Student: What is the target, and where does the binder sit?

Tutor: It is an HSF-type DNA-binding domain-containing protein from Brassiceae. The site combines a helical surface with a loop near the N-terminus.

Student: Here is the target: MHVPVTVTDYSLSSFYKGVYAVVDDSSLDAVVSWSKNKKSFIIWDPIEFQRRVLPTGRERRIRSLNFSMFMADLKYYGFIRVKGSKHRYHIGHPKYFVRCKPELMKKMQEEAHEKRMHKFEQDRAMRKKAKARAMKLADALGDLGL

And the starting design, a 70-residue minibinder: MSENDARDLFRFYLGKLARQGLSPEDQQRAADRFQALLESEPDPTSALAAFLDRADAYVESGDKEALLGQ

Co-folded model of the target and the binder:
């Protein structure tokens, strides 16, 4: 059995909505909050974040099992660490993760997909070149009777 | 890559084709073709790569049946 692919499935991943909701929740400010620039957030307490937010916690739209997975998921969805910050977990996006402008997250998702597609195409091109070189070698060895 | 990752990238690519004027019927044909590749190829990476090989043939020939046909 397989799940059909349909055009209508392209929508904003709930991960973005979950992250925005958690960052924007003032009751969690001691654990995670917006930075001053409104384009990034700081996780002040990773242990409490894992306990209160992640899968045994309150935010269903974030399905990361632990903090390490959450950090990997952030990267997968296009979040980046803020360069030059004194805080270990200062995370944001230069254009499309903005306090009071949640509608921009659709563009964030599109950018993340473009980057993943570009990486896939680069890897595909590399595999084709490697295959072509291997076939040339095999042909040359065959010509020599090896 | 996981099957979910491959489906996610395919849906993104199909959305680009739709914005370029691919009809809803042809969008469904593309989805059906990709599903068939997921079933016949050894892994999801190979399925997406095979679909993009068809897209390259389409670009080269101008014939959308290179992309969508059997």
């Amino acid at each position: 059995m397989h799940v059909p692919v349909t055009v209508t499935d392209y929508s904003l991943s709930s991960f973005y909505k979950g992250v925005y909701a958690v960052v924007d929740d003032s009751s969690l400010d001691a654990v995670v909050s917006w930075s001053k620039n409104k384009k990034s957030f700081i996780i002040w307490d990773p242990i409490e974040f894992q306990r209160r937010v992640l899968p045994t916690g309150r935010e269903r739209r974030i399905r990361s099992l632990n903090f390490s997975m959450f950090m990997a998921d952030l990267k997968y969805y296009g979040f980046i660490r803020v360069k030059g910050s004194k805080h270990r977990y200062h995370i944001g996006h230069p254009k499309y993760f903005v306090r009071c402008k949640p509608e921009l997250m659709k563009k964030m998702q599109e950018e993340a997909h473009e980057k993943r597609m570009h990486k896939f195409e680069q890897d595909r091109a590399m595999r084709k070149k490697a295959k072509a070189r291997a076939m040339k070698l095999a042909d040359a060895l065959g010509d020599l009777g090896l | 890559m996981s099957e979910n990752d491959a489906r996610d990238l395919f849906r993104f690519y199909l959305g680009k084709l739709a914005r370029q004027g691919l009809s809803p019927e042809d969008q469904q044909r593309a989805a059906d073709r990709f599903q068939a590749l997921l079933e016949s190829e050894p892994d999801p990476t190979s399925a997406l790569a095979a679909f993009l090989d068809r897209a390259d043939a389409y670009v080269e020939s101008g014939d959308k049946e290179a992309l969508l046909g059997q």

Tutor: All structures and binding outcomes here come from computation, not measurement.

Student: The first trial is A49→F in the binder's third helix, where alanine rests against target F120. What happens?

Tutor: Computed binding goes down sharply. The ring reaches target F120, R124 and R127, but the binder's first helix loses contacts with the target loop, so the bulk may shift the whole binder.

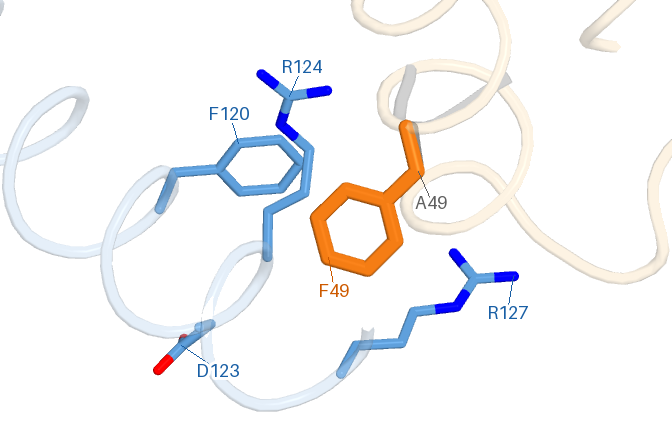
A49→F with target F120, D123, R124 and R127, the old binder laid onto the new pose; old side chains are gray, new ones orange and target residues blue. Throughout, dashed lines are the polar contacts of just the one model drawn; the discussion ignores those that don't recur across predictions.

Student: What about N4→Q in the first helix? The asparagine has no steady target contact.

Tutor: Predicted affinity rises, and this becomes the working design. Glutamine has no steady partner either. Binder L9 gains target H113, while binder R7 and D8 lose contacts, so the interface offers no clear explanation.

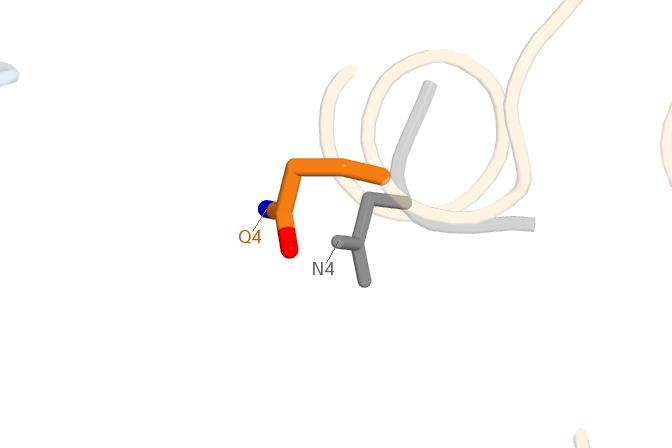
N4→Q, with no target residue near enough to draw.

Student: And L48→F, where the third-helix leucine lies against target F120?

Tutor: Computed binding goes down. The ring touches target M117 as well as F120, but binder Y13 loses M117 and L9 loses H113. It may crowd its neighbours.

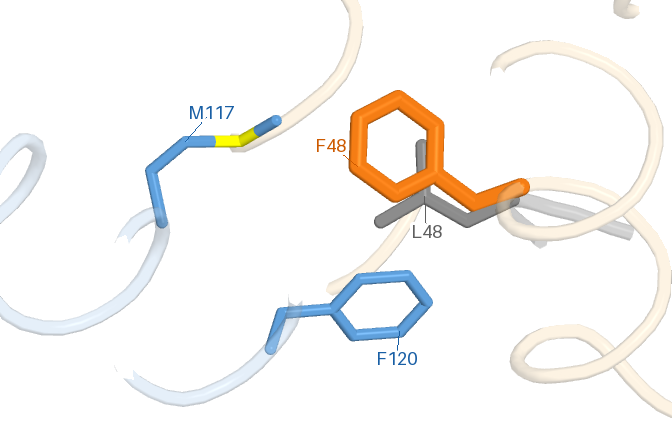
L48→F with target M117 and F120.

Student: A18, in the first helix, has no lasting hold on the target. How does A18→R fare?

Tutor: Predicted affinity falls. Arginine forms a salt bridge with target D9 and a hydrogen bond to the V7 backbone. Both look favorable, leaving the loss unexplained.

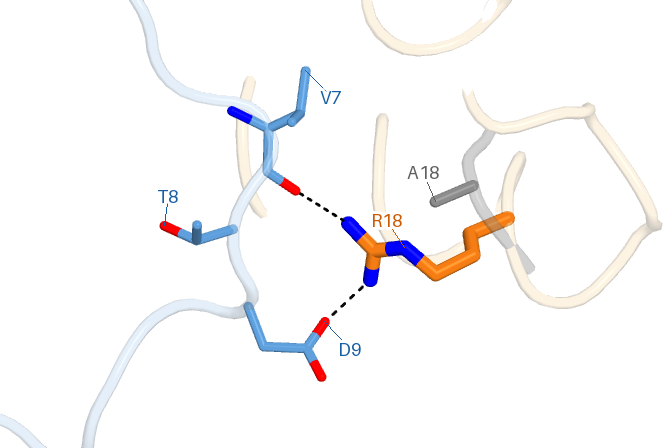
A18→R with target V7, T8 and D9.

Student: D56, in the third helix, forms salt bridges with target R124 and K128. What does D56→E do?

Tutor: Computed binding goes down steeply, and the binder has no reliable placement. The charge is unchanged, so the extra carbon probably puts it in the wrong spot.

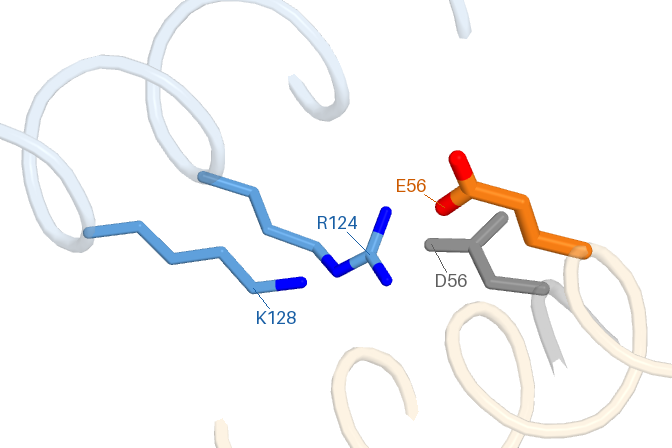
D56→E laid onto the earlier design's pose, with target R124 and K128.

Student: What of L52→V nearby? Leucine contacts target F120 and R124, and its backbone hydrogen-bonds to R124.

Tutor: With valine, predicted affinity falls. Only the packing against R124 survives there, and binder T45 and A49 also lose F120. The shorter side chain seems unable to reach that ring.

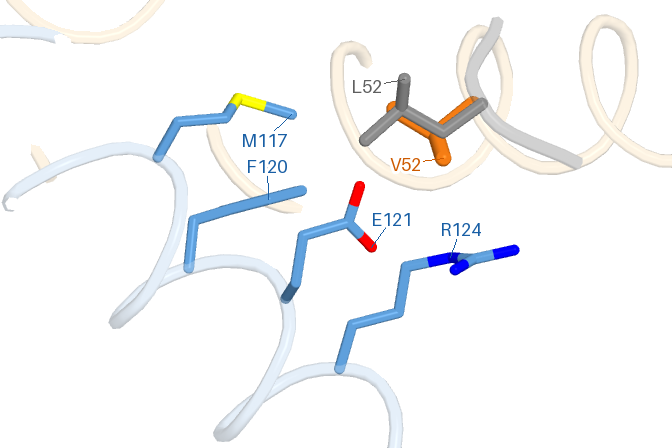
L52→V with target M117, F120, E121 and R124.

Student: How about G15→E, at a first-helix glycine without a steady partner?

Tutor: Computed binding goes up, so the substitution joins the working design. Glutamate lies against target Y10, and binder R19 gains a salt bridge to target E110. Replacing flexible glycine may also steady the helix.

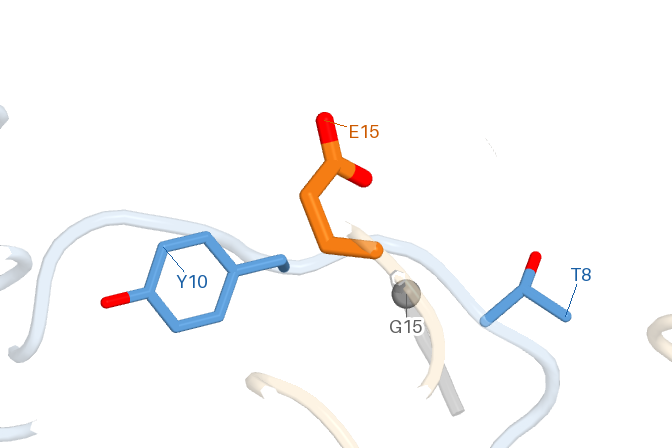
G15→E with target T8 and Y10.

Student: In the same helix, R7 now only grazes target V5. What follows from R7→K?

Tutor: Predicted affinity holds about level, and arginine stays. Lysine settles against V5, but this edge contact appears to matter little.

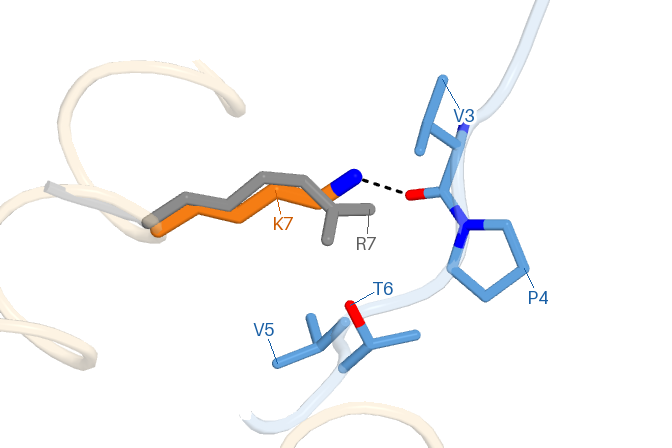
R7→K with target V3, P4, V5 and T6.

Student: And F12→D? That first-helix ring touches target Y10, E110, H113, E114 and M117.

Tutor: Predicted affinity falls a long way, with no dependable pose. Aspartate likely fails to fill the space, and it brings negative charge toward two target glutamates.

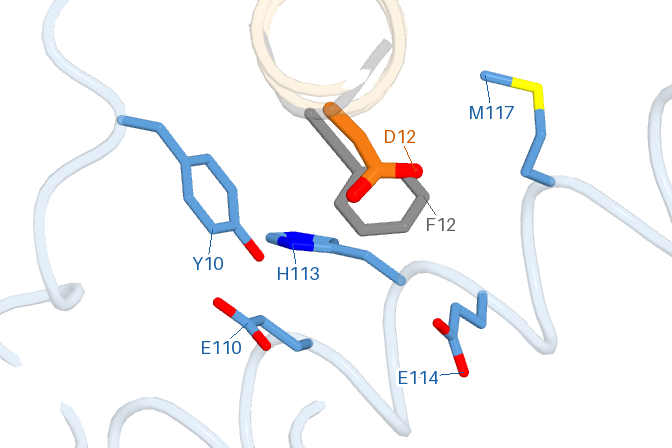
F12→D laid onto the earlier design's pose, with target Y10, E110, H113, E114 and M117.

Student: What about R19→L, at the arginine paired with target E110?

Tutor: Computed binding goes down heavily. Leucine finds no steady contact, binder F12 loses target E110, and binder D56 loses target K128. An uncharged, oily side chain probably suits this acidic spot poorly.

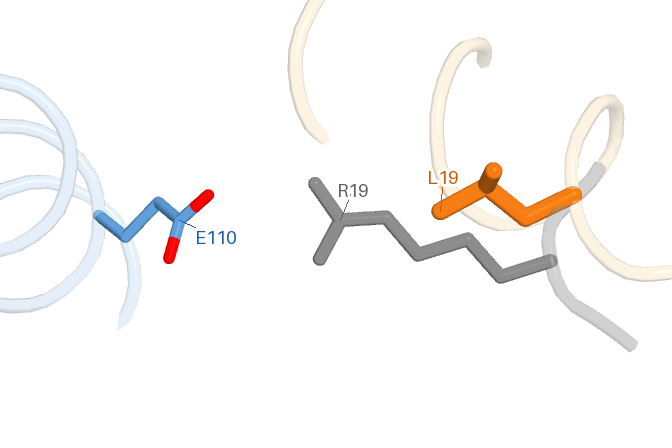
R19→L with target E110.

Student: Back at the leucine against target F120, how does L48→T do?

Tutor: Predicted affinity falls sharply, and the pose becomes uncertain. Threonine is smaller and more polar. Since phenylalanine also loses ground, the position seems to need leucine's size and shape.

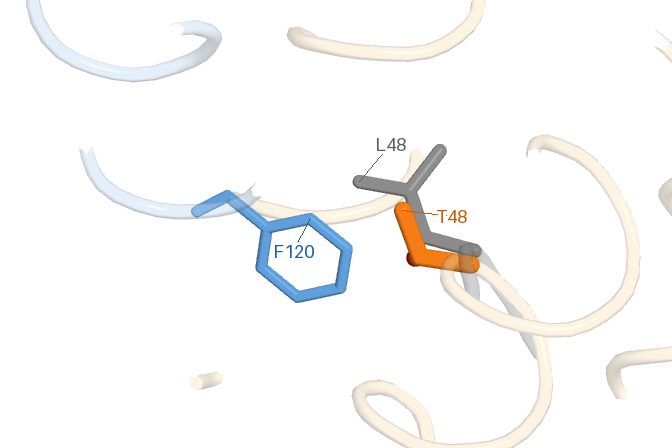
L48→T with target F120.

Student: Q27, in the second helix, just brushes target T8. What comes of Q27→M?

Tutor: Computed binding is essentially unchanged, so glutamine remains. Methionine rests on T8, and binder D8 and R11 gain hydrogen bonds, while R19 loses its salt bridge and A49 its contact with target F120. These changes may cancel.

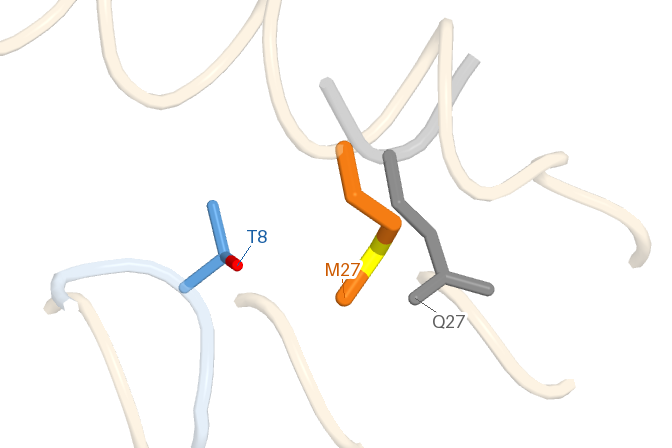
Q27→M with target T8.

Student: And T45→L, where the third-helix threonine meets target F120?

Tutor: There is a large fall in predicted affinity, and no trustworthy pose. As at position 49, there may be too little room beside F120 for a bigger side chain.

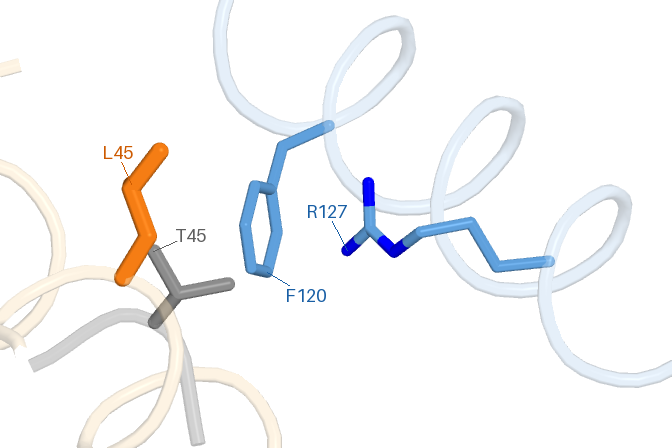
T45→L with target F120 and R127.

Student: D5, in the first helix, touches and hydrogen-bonds to target Y76. What does D5→E do?

Tutor: Computed binding goes up, and the working design takes the substitution. Glutamate still touches Y76 and adds a salt bridge to target R116, probably thanks to its longer reach. Binder D8 takes over the hydrogen bond to Y76 and packs against target H113.

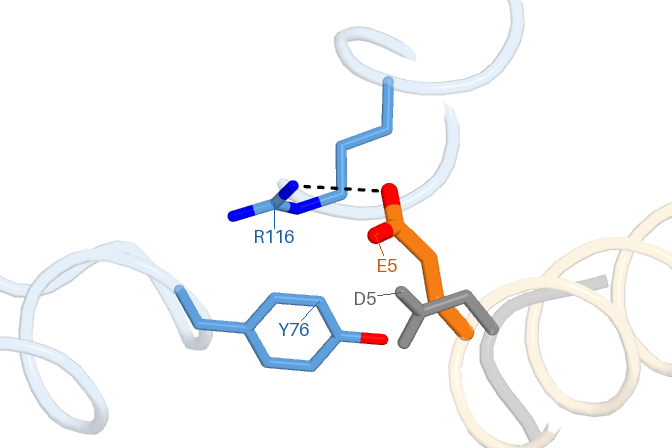
D5→E with target Y76 and R116.

Student: How about Y13→R, at the first-helix tyrosine lying on target M117?

Tutor: Predicted affinity stays much the same, and tyrosine is kept. Arginine hardly reaches M117, but binder L52 picks up that contact, perhaps compensating.

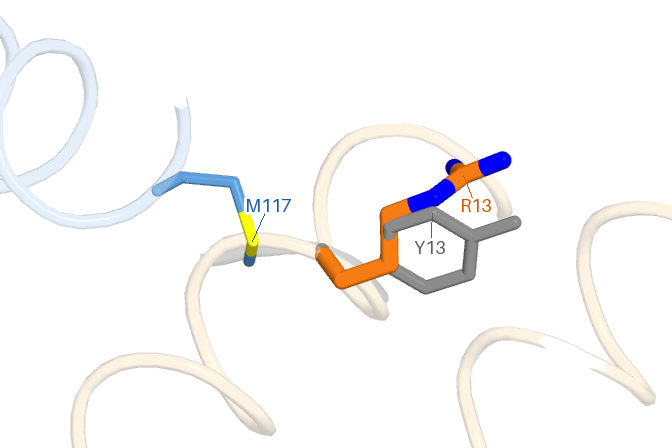
Y13→R with target M117.

Student: And D53→W? This third-helix aspartate pairs with target R124 and K128.

Tutor: Computed binding goes down steeply, with no reliable pose. Tryptophan cannot form those salt bridges, and its bulk may obstruct the approach.

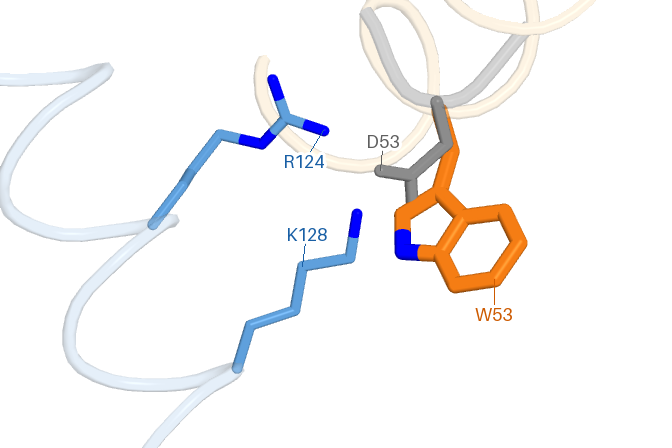
D53→W with target R124 and K128.

Student: Which design is best overall?

Tutor: The one carrying N4→Q/D5→E/G15→E. Its predicted affinity is far above the starting design's, and its modelled interface is confident.

Its sequence is: MSEQEARDLFRFYLEKLARQGLSPEDQQRAADRFQALLESEPDPTSALAAFLDRADAYVESGDKEALLGQ

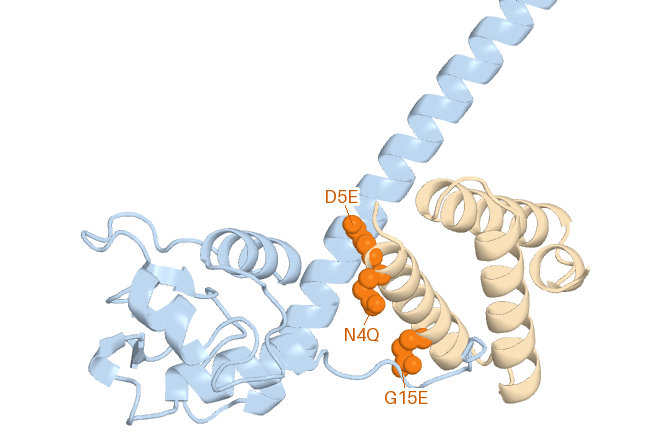
The final complex, with the target pale blue, the binder pale orange and side chains that differ from the start as orange spheres.

Student: So what does this target want from a binder?

Tutor: The predictions favor two nonpolar patches flanked by matched charges. On the binder's first helix, they favor an aromatic F12 among target Y10, H113 and E114, positive R19 facing target E110, and glutamates at 5 and 15, meeting target R116 and Y10 respectively. On the third helix, they favor small T45 and A49 with leucines at 48 and 52 around target F120, and aspartates at 53 and 56 facing target R124 and K128.

Binder positions 7, 13 and 27 each tolerate the one substitution tried, and the preference for Q4 is unexplained. The predictions argue against adding bulk around F120, shrinking those leucines, putting an acid at 12 or arginine at 18, removing the charge at 19 or 53, and lengthening the acid at 56.